Substitutions in a nanobody against a DUF4259 protein

The target was a DUF4259 domain-containing protein from Cytophagales, possibly just one domain of it. Its binding site was a largely helical surface rich in acidic side chains.

Target: MASSDKYTLETAPAERWLDEWRGLGNIGFVEGTLDELLSSTHPDARLCQEALAAAEIVAAANGKPSDGLEEEFLKKTDRFDEDDVEELLDKASSAIDIIMEDSELRDRWASRPDAEDWVAALRDLQNRLK

Starting binder, a 125-residue nanobody: QVQLVESGGGSVQAGGSLRLSCAASGNTDRIYFMGWFRQGPGKEREGVASINVFRGGTYYTDSVKGRFTISQDNAKNTIYLQMNSLKPEDTAMYFCAGLRRYTPDPLIASDYDYWGRGTQVTVSS

This is the structural model for those sequences.
Amino acid sequence: MASSDKYTLETAPAERWLDEWRGLGNIGFVEGTLDELLSSTHPDARLCQEALAAAEIVAAANGKPSDGLEEEFLKKTDRFDEDDVEELLDKASSAIDIIMEDSELRDRWASRPDAEDWVAALRDLQNRLK
Amino acid sequence: QVQLVESGGGSVQAGGSLRLSCAASGNTDRIYFMGWFRQGPGKEREGVASINVFRGGTYYTDSVKGRFTISQDNAKNTIYLQMNSLKPEDTAMYFCAGLRRYTPDPLIASDYDYWGRGTQVTVSS
């Protein structure tokens, strides 16, 4: 399984967010999740994990999906307007910066011996937003 | 590119009820909140009620709590405002509005991106 799945898609908040988005498919839900992260001071771990799932959807819409992203979700991104996706790339990348620099999720990972794997997964996702 | 069309306004006696509708059309995929705002004679436009169109959370200004209910029909891209126990001070032009982003306070008119033309509500004594 790709390392990004463990840290961005296979967490309980990310799975619930994806299940919620499964019934929707709207880009506004993706963007709104990122906006909520960006408007938060020291975002909590749940919101961070939802925003990472939203960023994976943006990366998929950018033609660079994680290998572990279910085909159903990838197909939903086909309806996104390219200009809208372009706008979301910067938002998603900025959200990841906040998550890595100033978040409850970062605090949870900072003292763990495998923290570098978590950072590497987030950097990989951020690279797929370029 | 987004159109918002209000309906259901009119005149009613104090204590009466009205139900407003707002149909959204066009590129609505990015709308995160929809809401109702009102502007009385000589007053600034104020938030009345709003709804998160994805998660269903609702927000009300204090003066309408318990009397007004915002709801939605996502299949029709439509929101409603059920207005009960109407008072003369509820007299205003009521506007539907749409907002493309998250905010912790979705009753601030200057944040909203799309606006309808409004529907008049008049409540007589």

All complexes were modeled and all binding outcomes are predictions, not measurements. Numbering runs sequentially along each chain, not by an antibody scheme. Each trial altered the template, meaning the best design so far, and substitutions are always in the binder.

The first trial made P104->L in CDR3, where proline had no steady target contact. Note that this was predicted to weaken affinity greatly. No reliable pose emerged. Lost contacts cannot explain this, though proline's rigidity may have shaped the loop.

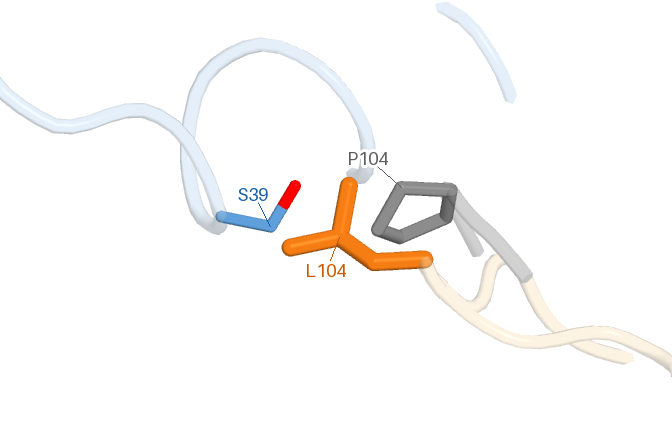
P104->L near target S39, with the old side chain gray, the new one orange and target residues blue. The close-ups each come from a single predicted structure, whose polar contacts are dashed; the text follows the consensus of the predictions, so the two can differ.

The next trial paired Y32->F in CDR1 with R100->L in CDR3. The tyrosine had rested on target G32, and the arginine had formed a salt bridge with target E87. With both engineered in, the target was expected to find the binder a far looser partner. The complex could not be modeled with confidence. A hydroxyl and a charge had gone together, so neither could be singled out.

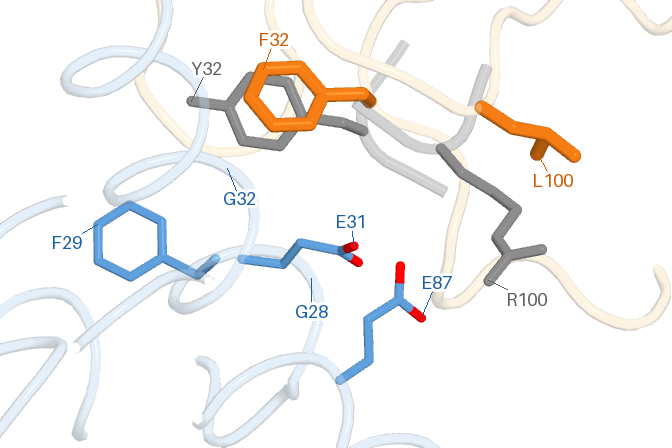
Y32->F and R100->L with target G28, F29, E31, G32 and E87.

Then came R30->Y in CDR1 with Y102->P in CDR3. R30 had lain against target I27 and D84 and formed salt bridges with E31, D84 and E87, while Y102 had touched target D35 and E36. The pair was predicted to be roughly affinity-neutral, and the template stayed. The binder, however, sat differently. Y30 only grazed target R79, and P102 met target I27, E31, D84, E87 and L88. Similar outcomes can thus hide different interfaces.

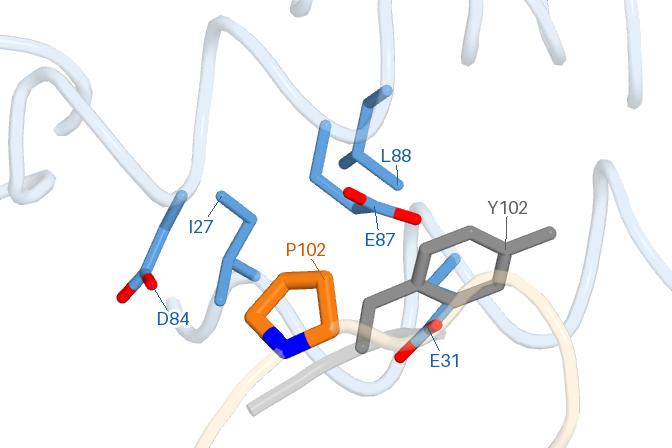
Y102->P with target I27, E31, D84, E87 and L88, the old binder laid onto the new pose.

Y32->L alone replaced the ring resting on target G32. The prediction placed it far below the template. No dependable pose was found, suggesting that a branched hydrocarbon was a poor stand-in for tyrosine here.

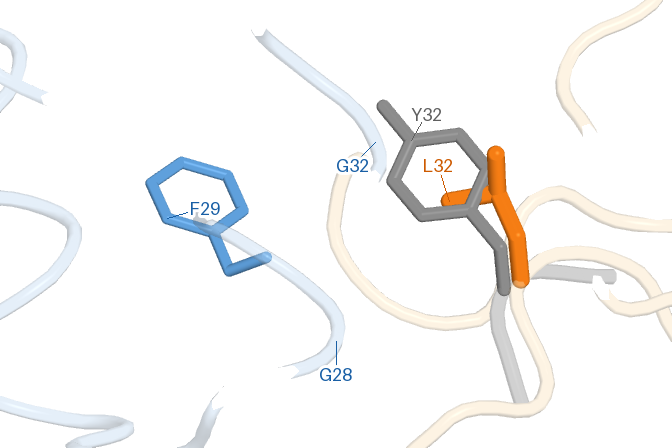
Y32->L with target G28, F29 and G32.

The following trial combined Y32->Q, again at the contact with target G32, and F54->K in CDR2, where phenylalanine had covered target L24, N26, G28 and F29. Given both, the binder was expected to bind better, and this became the template. Q32 hydrogen-bonded to the backbone of target G28, while K54 kept the contacts with N26, G28 and F29. Binder R55 gained contact with target G32 and T33, including a hydrogen bond to T33, but lost its salt bridge to E20. Binder D29's hydrogen bond to target N26 and binder R100's bridge to E87 also disappeared. Glycine leaves backbone accessible, which may have suited glutamine, but this trial could not apportion the credit.

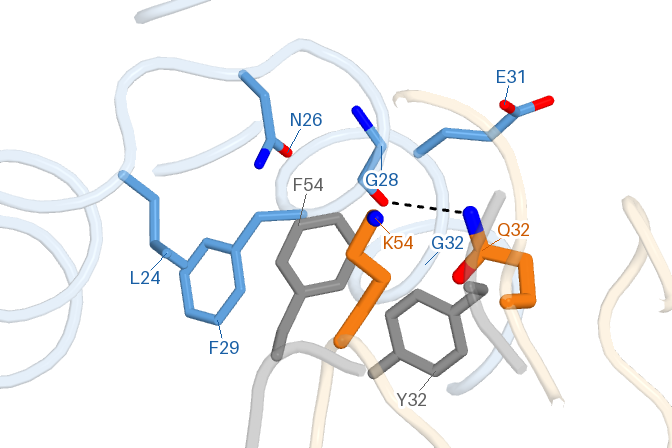
F54->K and Y32->Q with target L24, N26, G28, F29, E31 and G32.

K54->Q next replaced the lysine lying against target N26, G28 and F29. This was predicted to improve affinity, and it joined Q32 in the template. Q54 stayed against G28 and F29 and hydrogen-bonded to the F29 backbone. Framework residue K76 reached target L24, while binder R55 left target G32. The new backbone bond was the likeliest source of the gain.

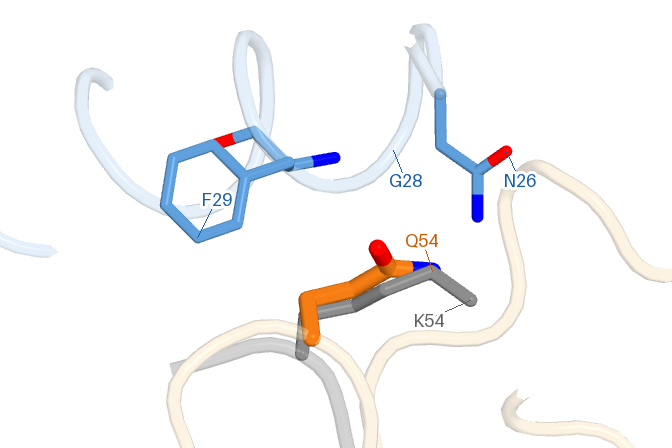
K54->Q with target N26, G28 and F29.

Q32->L changed the side chain bonded to the backbone of target G28. The target was expected to find this variant a much looser partner. Leucine touched target G32 but could not form the hydrogen bond, so simple packing seemed a poor exchange for it.

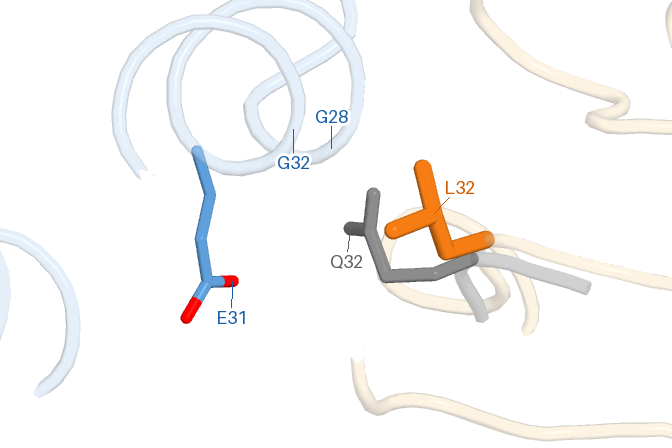
Q32->L with target G28, E31 and G32.

Q54->R and R55->K were tried together in CDR2. Q54 had touched target G28 and F29 and bonded to the F29 backbone. R55 had lain against target F29 and T33, hydrogen-bonded to T33 and formed salt bridges with E36 and E50, despite the like charge of R46 nearby. The pair was predicted to be strongly affinity-reducing. No credible pose remained. Adding positive charge was apparently not enough on this acidic target, though either substitution could have been responsible.

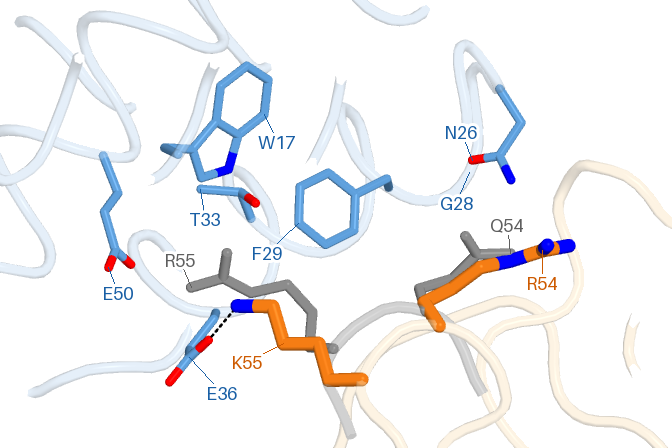
R55->K and Q54->R with target W17, N26, G28, F29, T33, E36 and E50.

Q54->L altered only the glutamine that met target G28 and the F29 backbone. The model placed it far below the template. Leucine still touched G28 and F29, but without a hydrogen bond. Binder R55 no longer packed against target T33, and binder K76 lost target L24. Since leucine is close to glutamine in size, the amide probably mattered more than the bulk.

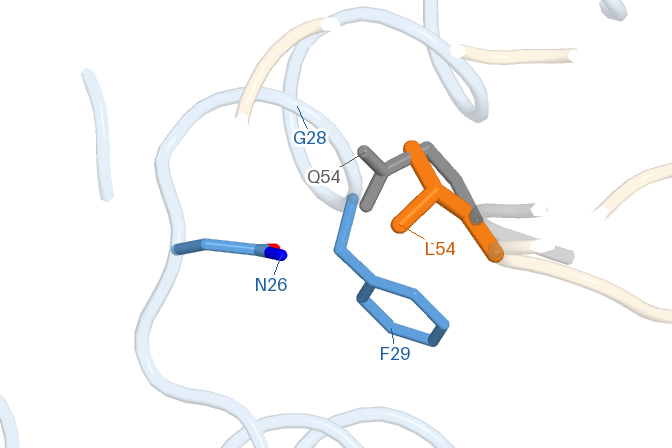
Q54->L with target N26, G28 and F29.

Q32->Y restored the original residue in place of the glutamine bonded to target G28. With it, the binder was expected to bind worse. The ring lay on target G28 and G32. Binder Q54 traded its F29 backbone bond for one to target N26, and binder R55 left T33 and regained E20. This isolated a benefit of Q32 and suggested that it also helped position CDR2.

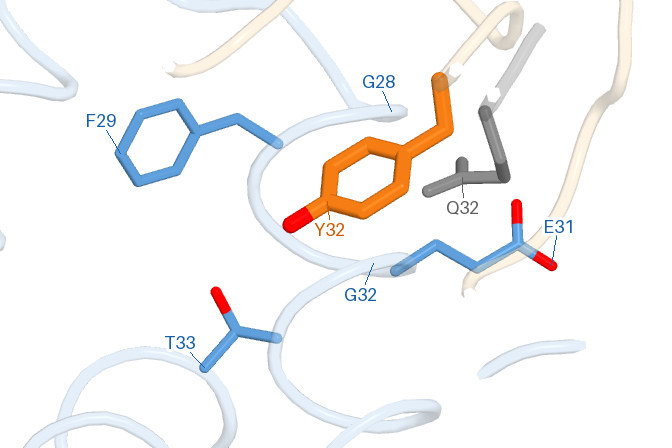
Q32->Y with target G28, F29, E31, G32 and T33.

R55->Y was then coupled with Y102->V. The arginine had engaged target F29, T33, E36 and E50, and the tyrosine now rested on target D35, E36 and S39. Together they were predicted to weaken affinity sharply. The binder had no trustworthy placement. Losing the salt bridges was a plausible cause, but so was shrinking the CDR3 side chain.

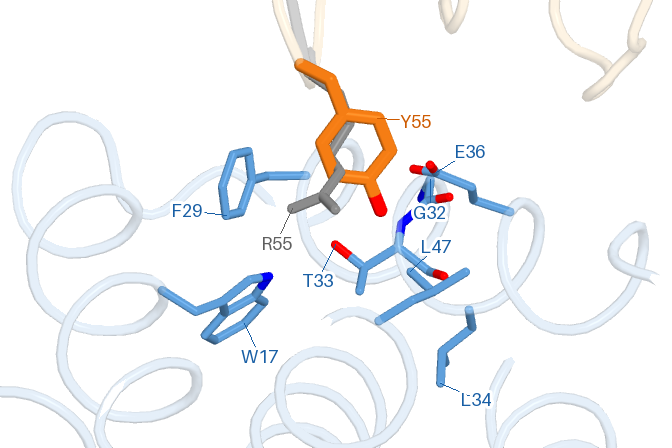
R55->Y with target W17, F29, G32, T33, L34, E36 and L47, the variant laid onto the earlier design's pose.

Another trial joined D29->S in CDR1 with Q54->Y. D29 had made a backbone-to-backbone hydrogen bond with target G28, and Q54 had bonded to the target F29 backbone. The target was expected to find this a far looser partner. S29 kept its bond. Y54 covered target N26, G28 and F29 but hydrogen-bonded to N26 instead. Binder R30 lost target I27, and binder R55 lost T33. The ring may have displaced its neighbors, although serine's share was unknown.

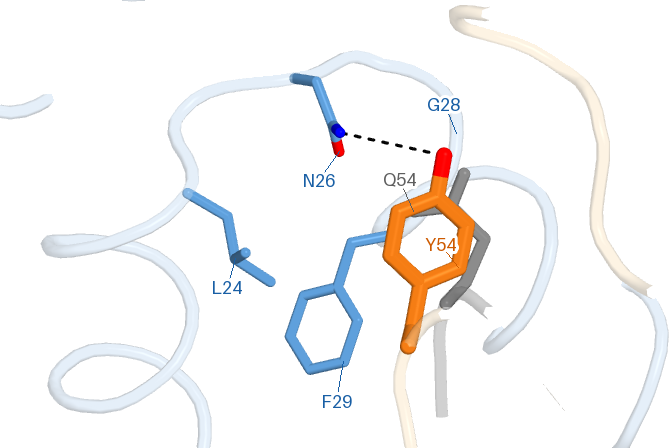
Q54->Y with target L24, N26, G28 and F29.

R30->Y was also tried alone, replacing the arginine that touched target I27 and bridged E31, D84 and E87. It was predicted to be affinity-reducing. Tyrosine stayed against I27 and D84 and hydrogen-bonded to D84, but a neutral side chain probably could not make up for the salt bridges to this acidic cluster.

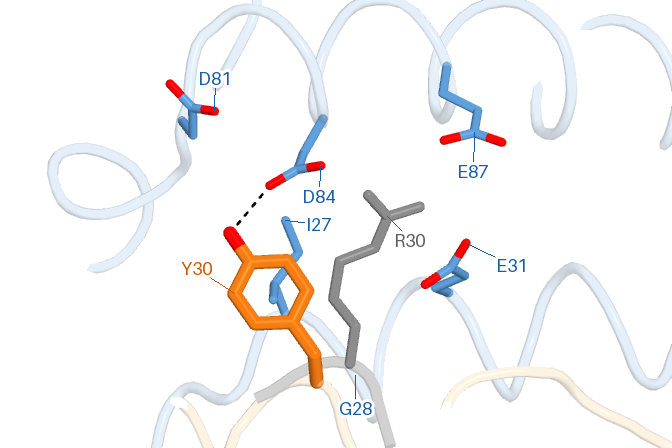
R30->Y with target I27, G28, E31, D81, D84 and E87.

D29->F changed the residue whose backbone paired with that of target G28. The prediction put it below the template. The backbone bond survived and the ring gained no contact, so the contacts did not explain the decline.

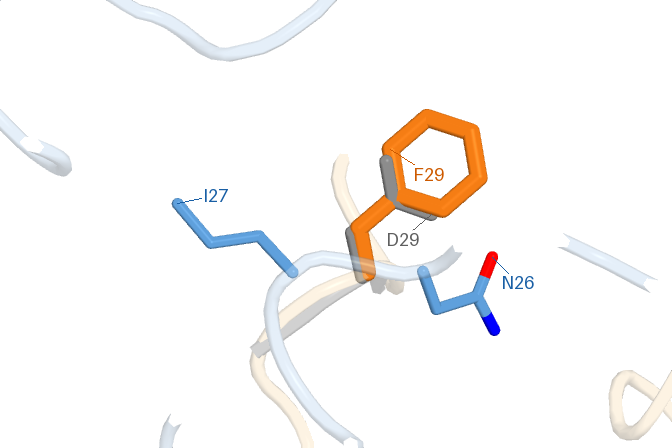
D29->F with target N26 and I27.

R55->L and Y102->L put leucine in place of both the arginine engaging target F29, T33, E36 and E50 and the tyrosine on D35, E36 and S39. Given these, the binder was expected to bind far worse. No convincing pose was obtained. Hydrocarbon side chains may have suited these acidic patches poorly, but the effects could not be separated.

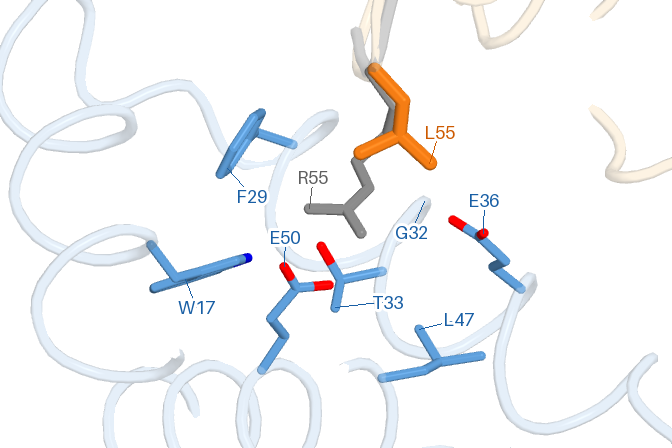
R55->L with target W17, F29, G32, T33, E36, L47 and E50, the variant laid onto the earlier design's pose.

The best design overall differed from the start by Y32->Q and F54->Q. It was predicted to bind far better than the starting nanobody, with moderate confidence in the modeled interface.

Final binder: QVQLVESGGGSVQAGGSLRLSCAASGNTDRIQFMGWFRQGPGKEREGVASINVQRGGTYYTDSVKGRFTISQDNAKNTIYLQMNSLKPEDTAMYFCAGLRRYTPDPLIASDYDYWGRGTQVTVSS

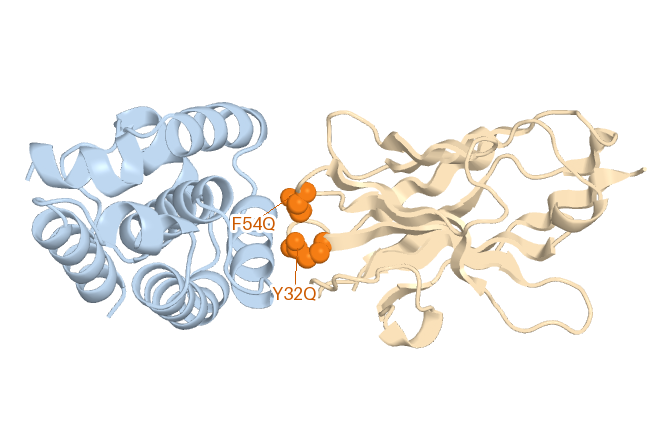
The whole final complex, with the target pale blue, the binder pale orange and side chains differing from the start as orange spheres.

For this target, the predictions favor glutamine at binder positions 32 and 54, hydrogen-bonding to the backbone of target G28 and F29, and arginine at binder position 30, facing target E31, D84 and E87. They also support keeping binder R55 against target T33, E36 and E50, and binder Y102 against D35, E36 and S39, although neither was changed alone. Binder D29 and P104 are best retained, for less certain reasons. Above all, the predictions argue against trading these polar and charged contacts for leucine or aromatic rings, even when the replacement still fits against the target.